# Replacements in a nanobody against a clostridial DUF503 protein

The target is a DUF503 domain-containing protein from Clostridia: MLVVGICSFDLLLHEGASLKEKRMIVQSLMKRVSSRYNVSVAEIDKQDKWQIAGIGFSCVGNDRRHVERMLQEILRFIEADGRGEVMNIEREMIT

The starting nanobody is: QVQLVETGGGSVQAGDSLTLSCAASERIPNVLFLGWYRQVPGKEREPVAALFVYYGTTNYADSVEGRFTISRDNAKNTMYLRMSSLKPEDTAVYYCAAPVIDRGGKFYDYWGQGTQVTVSS

Structure prediction before any mutation:
């Protein structure tokens, strides 16, 4: 059975930075996520705003509970990274 | 609802200075930064300048660095963009913005209606 997990969130950086600096931080985070997990991840919103970025990711599997654990594990990884505060989390499961 | 109103736009010649104002109808709590953006018709709105409220620091687009200065007057709930050494390339509609994260973590993006700046060569 195909299960798709989708998650979006905002990343609020701890201090003001240039847009270039924000983009580098976000890109580094996304690269570390995609290197560790089998997911698709992208900056999906707020690209032209200082201090905050909208990020989305998706993963696929054959078991709902497994996909739910993957989404939660990825969120914990992002929170533990410490680059910013994760907020406005939205999740959806498609079966 | 909070409203932002830009004033101070107009037509000037290259090399002139102009100061834009952005007045808020009331004090806005939990603002991340105060920002100026500009838009040329047919192009995407682009960031110009930011004042980070908590830190008091500023950031500018490369194209305006050294020529533009963002500031605020808290007593008047007003921010400013002082523009000097204006170029024809600075011609645009200028917008002020005040993004907020409320106590529940929800994002709100307040925008003004815009003010036209026209710089003739």
């Amino acid at each position: 059975m195909l299960v798709v997990g989708i998650c979006s969130f905002d990343l609020l950086l701890h201090e003001g930075a240039s847009l270039k600096e924000k983009r580098m931080i976000v890109q580094s985070l996304m690269k570390r996520v995609s290197s560790r997990y089998n997911v698709s991840v992208a900056e999906i919103d707020k690209q032209d705003k200082w201090q905050i970025a909208g990020i989305g990711f998706s993963c696929v599997g054959n078991d709902r509970r497994h996909v739910e654990r993957m989404l939660q594990e990825i969120l914990r990884f992002i929170e533990a990274d410490g680059r910013g505060e994760v907020m406005n989390i939205e999740r959806e499961m498609i079966t | 609802q909070v409203q932002l109103v830009e004033t101070g736009g107009g037509s000037v010649q290259a090399g002139d200075s102009l100061t834009l104002s952005c007045a808020a109808s009331e004090r806005i709590p939990n603002v991340l930064f105060l920002g100026w953006y500009r838009q040329v018709p047919g192009k995407e709105r682009e960031p110009v300048a930011a004042l980070f409220v908590y830190y008091g620091t500023t950031n500018y687009a490369d194209s305006v660095e050294g020529r533009f200065t963002i500031s605020r007057d808290n007593a008047k709930n007003t921010m400013y963009l002082r523009m000097s050494s204006l170029k024809p390339e600075d011609t645009a509609v200028y917008y002020c913005a005040a993004p907020v994260i409320d106590r529940g973590g929800k994002f709100y993006d307040y925008w003004g209606q815009g003010t036209q700046v026209t710089v003739s060569s």

Numbering runs sequentially along each chain, without an antibody scheme. All structures and changes in binding here are computed, not measured.

The site centres on the target's loop residue W50, surrounded by binder F33, Y37, P47, A50, F52 and N59. Binder Y55 meets the target's H14–E15 loop, while L32 and I101 cover target strand residues L12 and I52. Binder F107 and D109 meet target K49. Each candidate is built on the template, the best design so far, and replaces it only by improving on it.

## L32Q/Y55R

Which binds more strongly, L32Q/Y55R or the template? The template, by a wide predicted margin. Binder L32 in CDR1 covers target L12 and I52, and Y55 in CDR2 hydrogen-bonds to the backbone of target H14 and E15. The candidate has no reliable pose. Polar glutamine may suit the greasy strands poorly, but arginine could also be responsible.

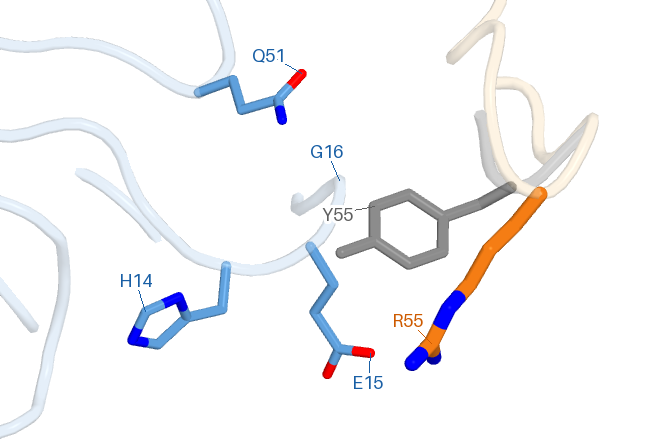
Y55R is overlaid on the template's pose near target H14 and E15, with the old side chain gray, the new orange and target residues blue. In every panel, a dashed line is a polar contact in that particular model; some don't hold up in repeat predictions, and the text doesn't count them.

## D102N

How does D102N alter recognition of the target? Predicted recognition improves, and this becomes the template. The replacement removes a negative charge from CDR3, but neither residue steadily touches the target. Binder F52 gains contact with target Q51, though the contacts offer no clear explanation.

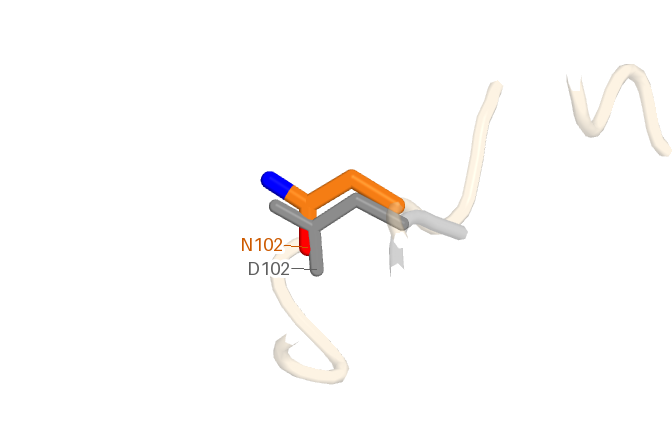
D102N is shown with no target residue close enough to draw.

## D109M

Does D109M weaken or strengthen the association? It weakens it greatly in the model, leaving no dependable pose. Binder D109 in CDR3 forms a salt bridge with target K49. Methionine cannot, and losing that pairing with nothing to compensate may explain the drop.

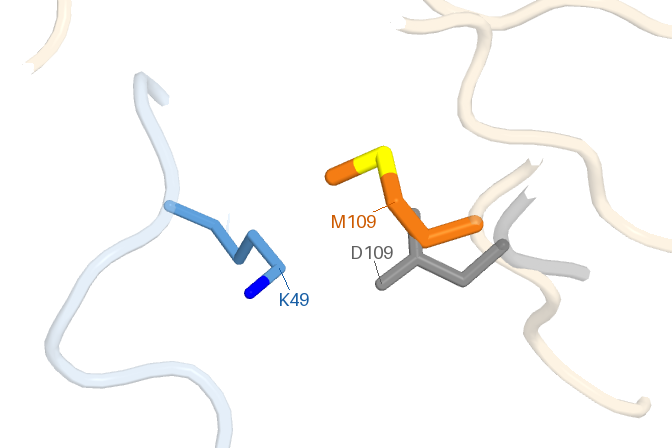
D109M is shown beside target K49.

## Y55H/F107W

Does the binder bind better with Y55H/F107W? No, it is predicted to bind worse. Binder H55 still touches target E15 but loses tyrosine's hold on H14. In CDR3, W107 keeps phenylalanine's contacts with target K46, K49 and I52. Binder L32 leaves target L12 and I52, and binder F33 leaves target K49, perhaps because the larger ring crowds the area.

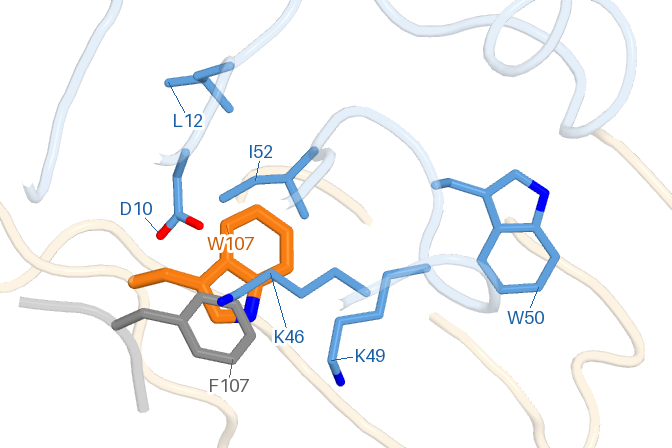
F107W is shown among target K46, K49 and I52.

## N59R/F107Y

How does N59R/F107Y rank against the template? It is predicted to bind far more weakly, and its placement is uncertain. Binder N59 in CDR2 rests on target S18 and hydrogen-bonds to W50, where arginine may be too long. Tyrosine also adds a hydroxyl to the ring facing target I52, so the cause is unresolved.

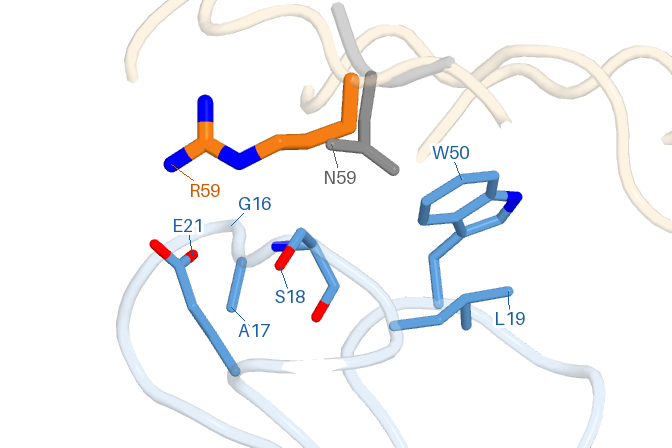
N59R is shown near target S18, L19 and W50.

## L32M/Y55S

What does L32M/Y55S do to recognition? Predicted recognition worsens. Binder M32 keeps target L12 but loses I52, and S55 makes no steady contact. Serine is probably too short to reach the target's H14–E15 loop as tyrosine does, although both replacements give up packing.

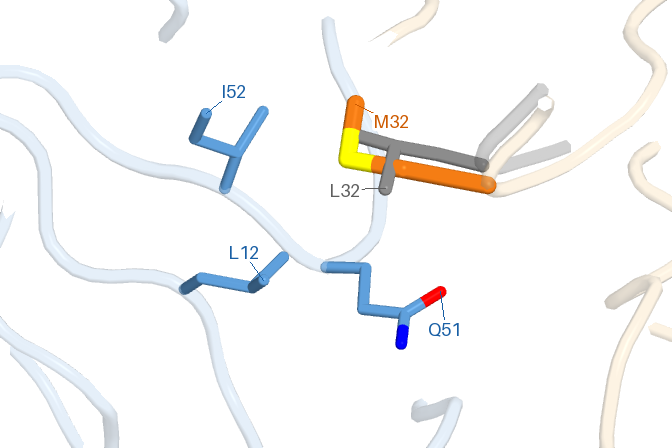
L32M is shown near target L12 and I52.

## A50S/F107M

Does A50S/F107M strengthen or weaken the association? The model has it much weaker, without a credible pose. Serine adds polarity where binder A50 in CDR2 meets target W50. Methionine removes the flat ring lying against target K46, K49 and I52. Either could be costly.

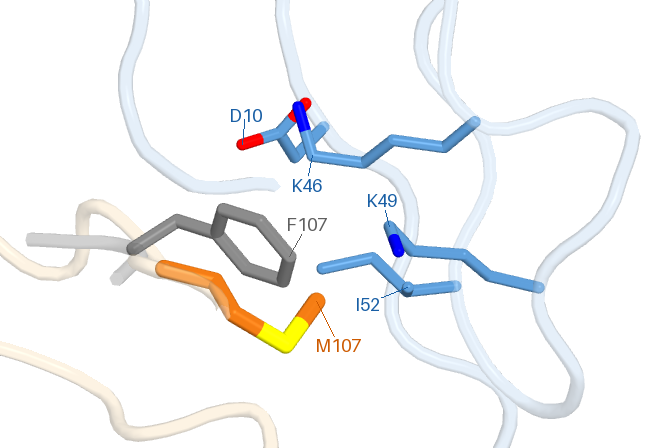
F107M is overlaid on the template's pose near target K46, K49 and I52.

## L32V/F107M

Is binding better with L32V/F107M? No, it is expected to be far worse, with no trustworthy pose. Valine shortens the binder's reach toward target L12 and I52, while methionine removes a ring from beside I52. Both stay hydrophobic, suggesting that shape matters on this patch too.

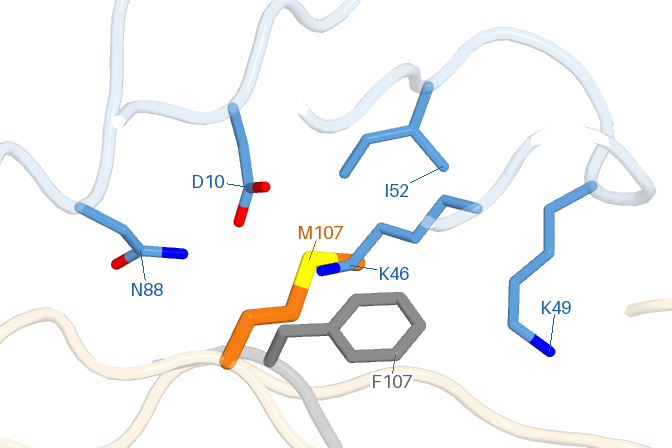
F107M is shown near target K46, K49 and I52.

## A50T

Which is stronger, A50T or the template? The template is predicted to be much stronger, and the candidate finds no settled pose. Binder A50 sits directly against target W50. Threonine adds a branch and a hydroxyl, so this lone replacement suggests a tight spot that suits a small, nonpolar side chain.

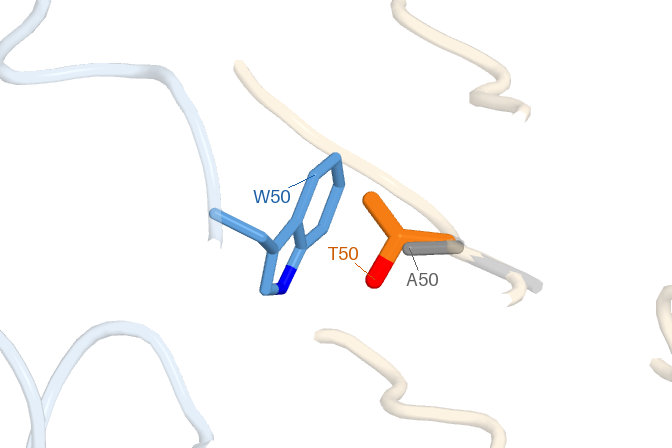
A50T is overlaid on the template's pose beside target W50.

## Y55H/F107I

How does Y55H/F107I change recognition? It worsens sharply in the prediction. Binder H55 loses steady contact with target H14 and E15. Binder I107 keeps target I52 and reaches M87, but gives up K46 and K49; binder F33 also loses target K49. Isoleucine seems less able than a ring to cover the lysines' hydrocarbon stems.

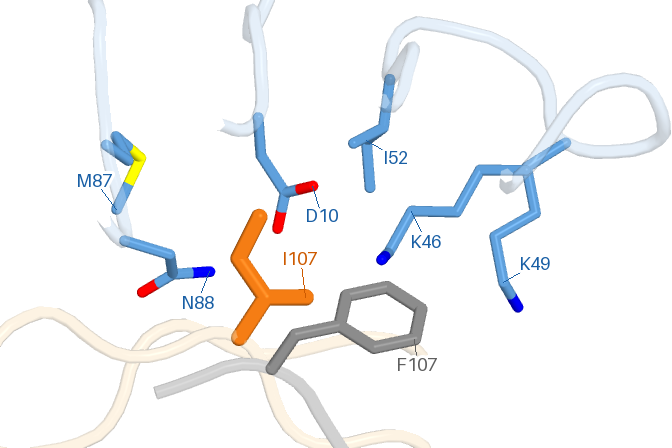
F107I is shown among target K46, K49, I52 and M87.

## L32A/G105W

Does L32A/G105W weaken or strengthen the association? Computed association is far weaker, and the pose is unreliable. Alanine removes most of the side chain covering target L12 and I52. Binder G105 in CDR3 only grazes target N88, and a bulky tryptophan there might distort the loop.

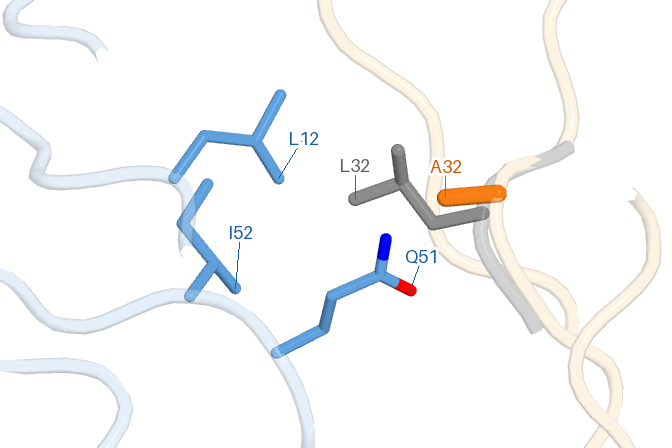
L32A is overlaid on the template's pose near target L12 and I52.

## L32M/F107E

Does L32M/F107E bind better? No, far worse by prediction, with no convincing pose. Glutamate might pair with target K46 or K49, but it removes the ring and puts a charge near hydrophobic I52 and acidic D10. Methionine meanwhile reshapes the contact with target L12, so the blame cannot be divided.

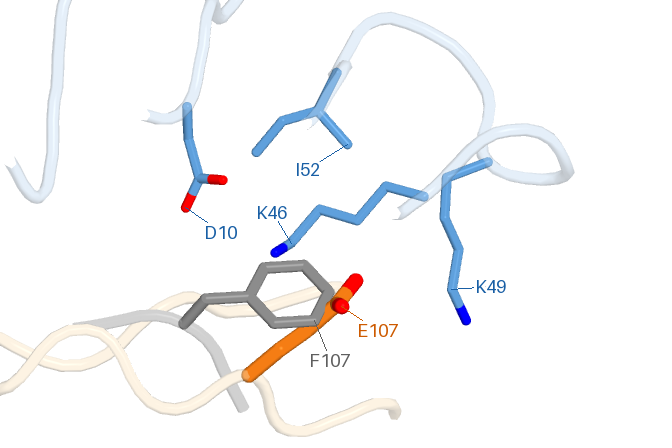
F107E is shown near target D10, K46, K49 and I52.

## Y55V/I101T

Where does Y55V/I101T rank against the template? Far below it in predicted binding, and without a firm pose. Valine cannot reproduce tyrosine's hydrogen bond to the backbone of target H14. Threonine makes CDR3 more polar where binder I101 leans on target M87. Both are plausible costs.

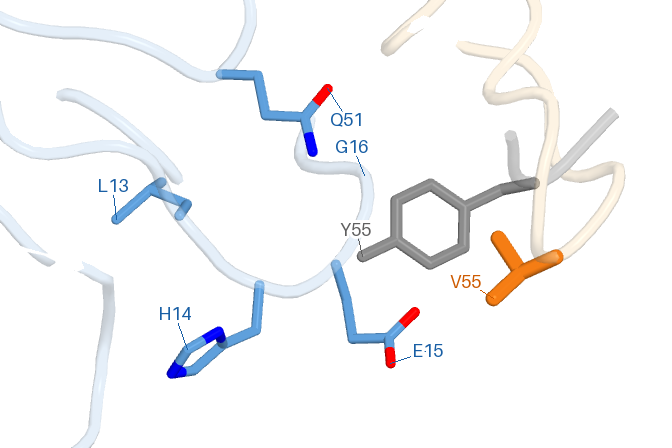
Y55V is shown near target H14 and E15.

## N59S

How does N59S affect recognition? Predicted recognition is about the same, so the template stays. Binder S59 keeps the hydrogen bond to target W50 but loses asparagine's packing on S18 and W50. The hydrogen bond may therefore matter more than the packing.

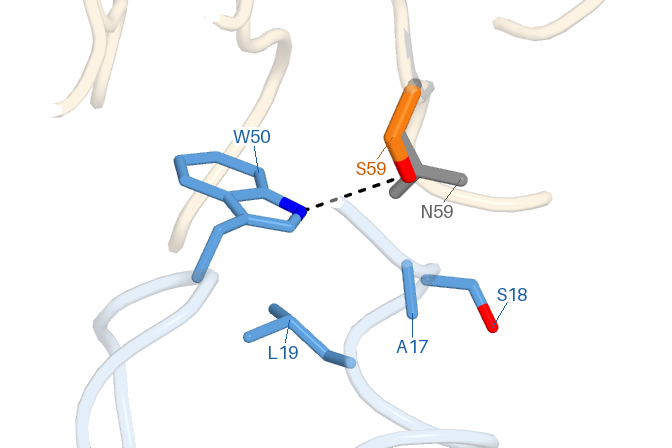
N59S is shown near target S18 and W50.

## I101V/F107E

Does I101V/F107E strengthen or weaken the association? It weakens it severely in the model, and no clear pose emerges. Valine trims the side chain touching target M87, while glutamate again exchanges a ring for a charge beside target I52. Both changes probably leave the hydrophobic strands less well covered.

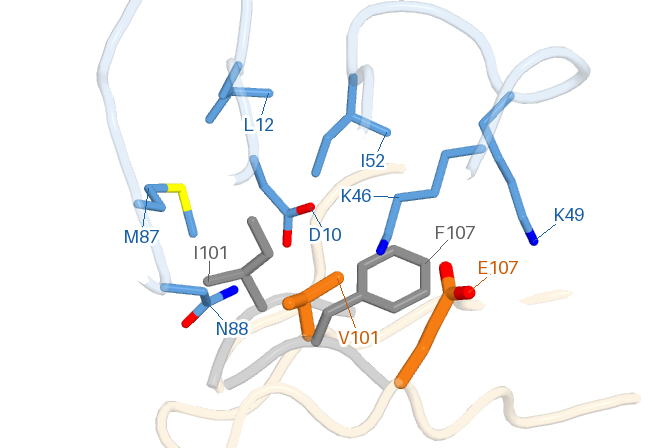
I101V/F107E is shown near target K46, K49, I52 and M87.

## F52W/T57S

Is the target bound better with F52W/T57S? No, predicted binding is much worse and the pose doubtful. Binder F52 in CDR2 fits among target G16, W50 and Q51, where tryptophan may be too large. Binder T57 only brushes target G16, making serine the less likely cause, though it is not tested alone.

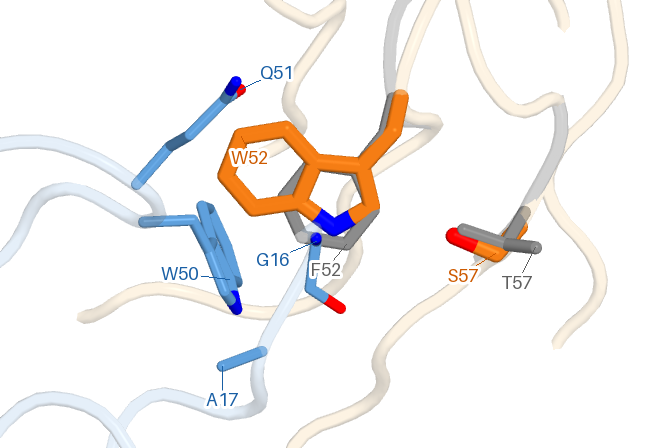
F52W/T57S is overlaid on the template's pose near target G16, W50 and Q51.

## F33Y/N59D

Which binds more strongly, F33Y/N59D or the template? The candidate is predicted to, and becomes the template. In CDR1, Y33 keeps phenylalanine's packing on target K49 and W50 and adds a hydrogen bond to the W50 backbone. Binder D59 keeps asparagine's contacts and adds a hydrogen bond to the backbone of target L19. Binder Y55 gains target G16, while binder L32 loses target I52. Bonding to the backbone without disturbing the W50 packing probably helps, but neither replacement earns sole credit.

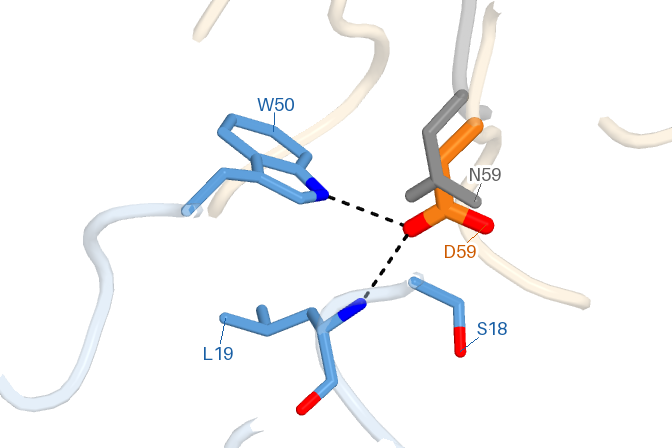
N59D is shown near target S18, L19 and W50.

## F52L/P99F

How does F52L/P99F alter recognition? Predicted recognition improves, and both replacements are kept. The smaller L52 retains target G16, W50 and Q51, giving up A17. In CDR3, F99 lies against target K49, whereas proline makes no steady contact. Binder L32 regains target I52, and binder Y55 reaches target Q51. Binder D109 loses its salt bridge to target K49, so that bond is dispensable here, perhaps because the new ring compensates. The replacements' separate effects are unknown.

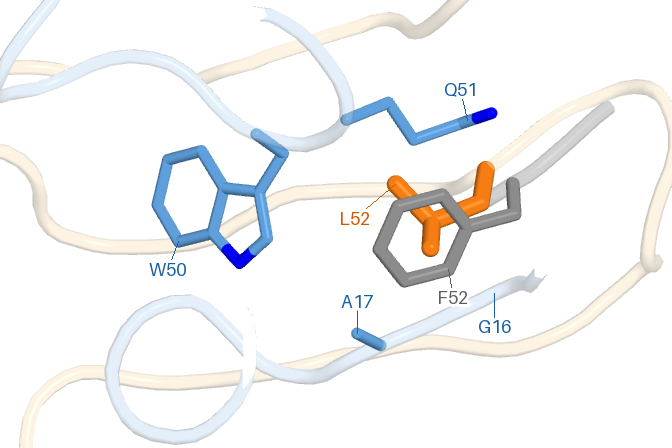
F52L is shown among target G16, A17, W50 and Q51.

## The resulting design

The best design carries F33Y/F52L/N59D/P99F/D102N: QVQLVETGGGSVQAGDSLTLSCAASERIPNVLYLGWYRQVPGKEREPVAALLVYYGTTDYADSVEGRFTISRDNAKNTMYLRMSSLKPEDTAVYYCAAFVINRGGKFYDYWGQGTQVTVSS

It is predicted to bind far better than the start, with a confidently modelled interface.

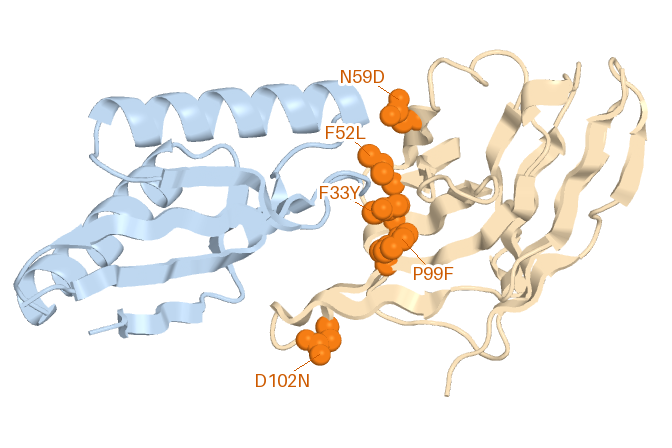
The final complex shows the target in pale blue, the binder in pale orange and the changed side chains as orange spheres.

## What this target wants

The predictions favor enclosing target W50 with binder Y37, P47, a small A50 and a moderately sized hydrophobic residue at 52. They favor hydrogen bonds to the target's backbone, from binder Y33 to W50, Y37 to D48, Y55 to H14 and E15, and D59 to L19. Binder position 59 suits a short polar side chain that can also bond to target W50.

Binder L32, I101 and F107 supply hydrophobic cover for the target's strands, and binder F99 and F107 lay rings against target K49. Away from the contacts, asparagine is favored over aspartate at binder position 102.

The clearest things to avoid are threonine at binder position 50 and methionine at 109. Replacing binder L32, Y55 or F107, or enlarging 52 or 59, is also disfavored, although that evidence comes only from paired replacements.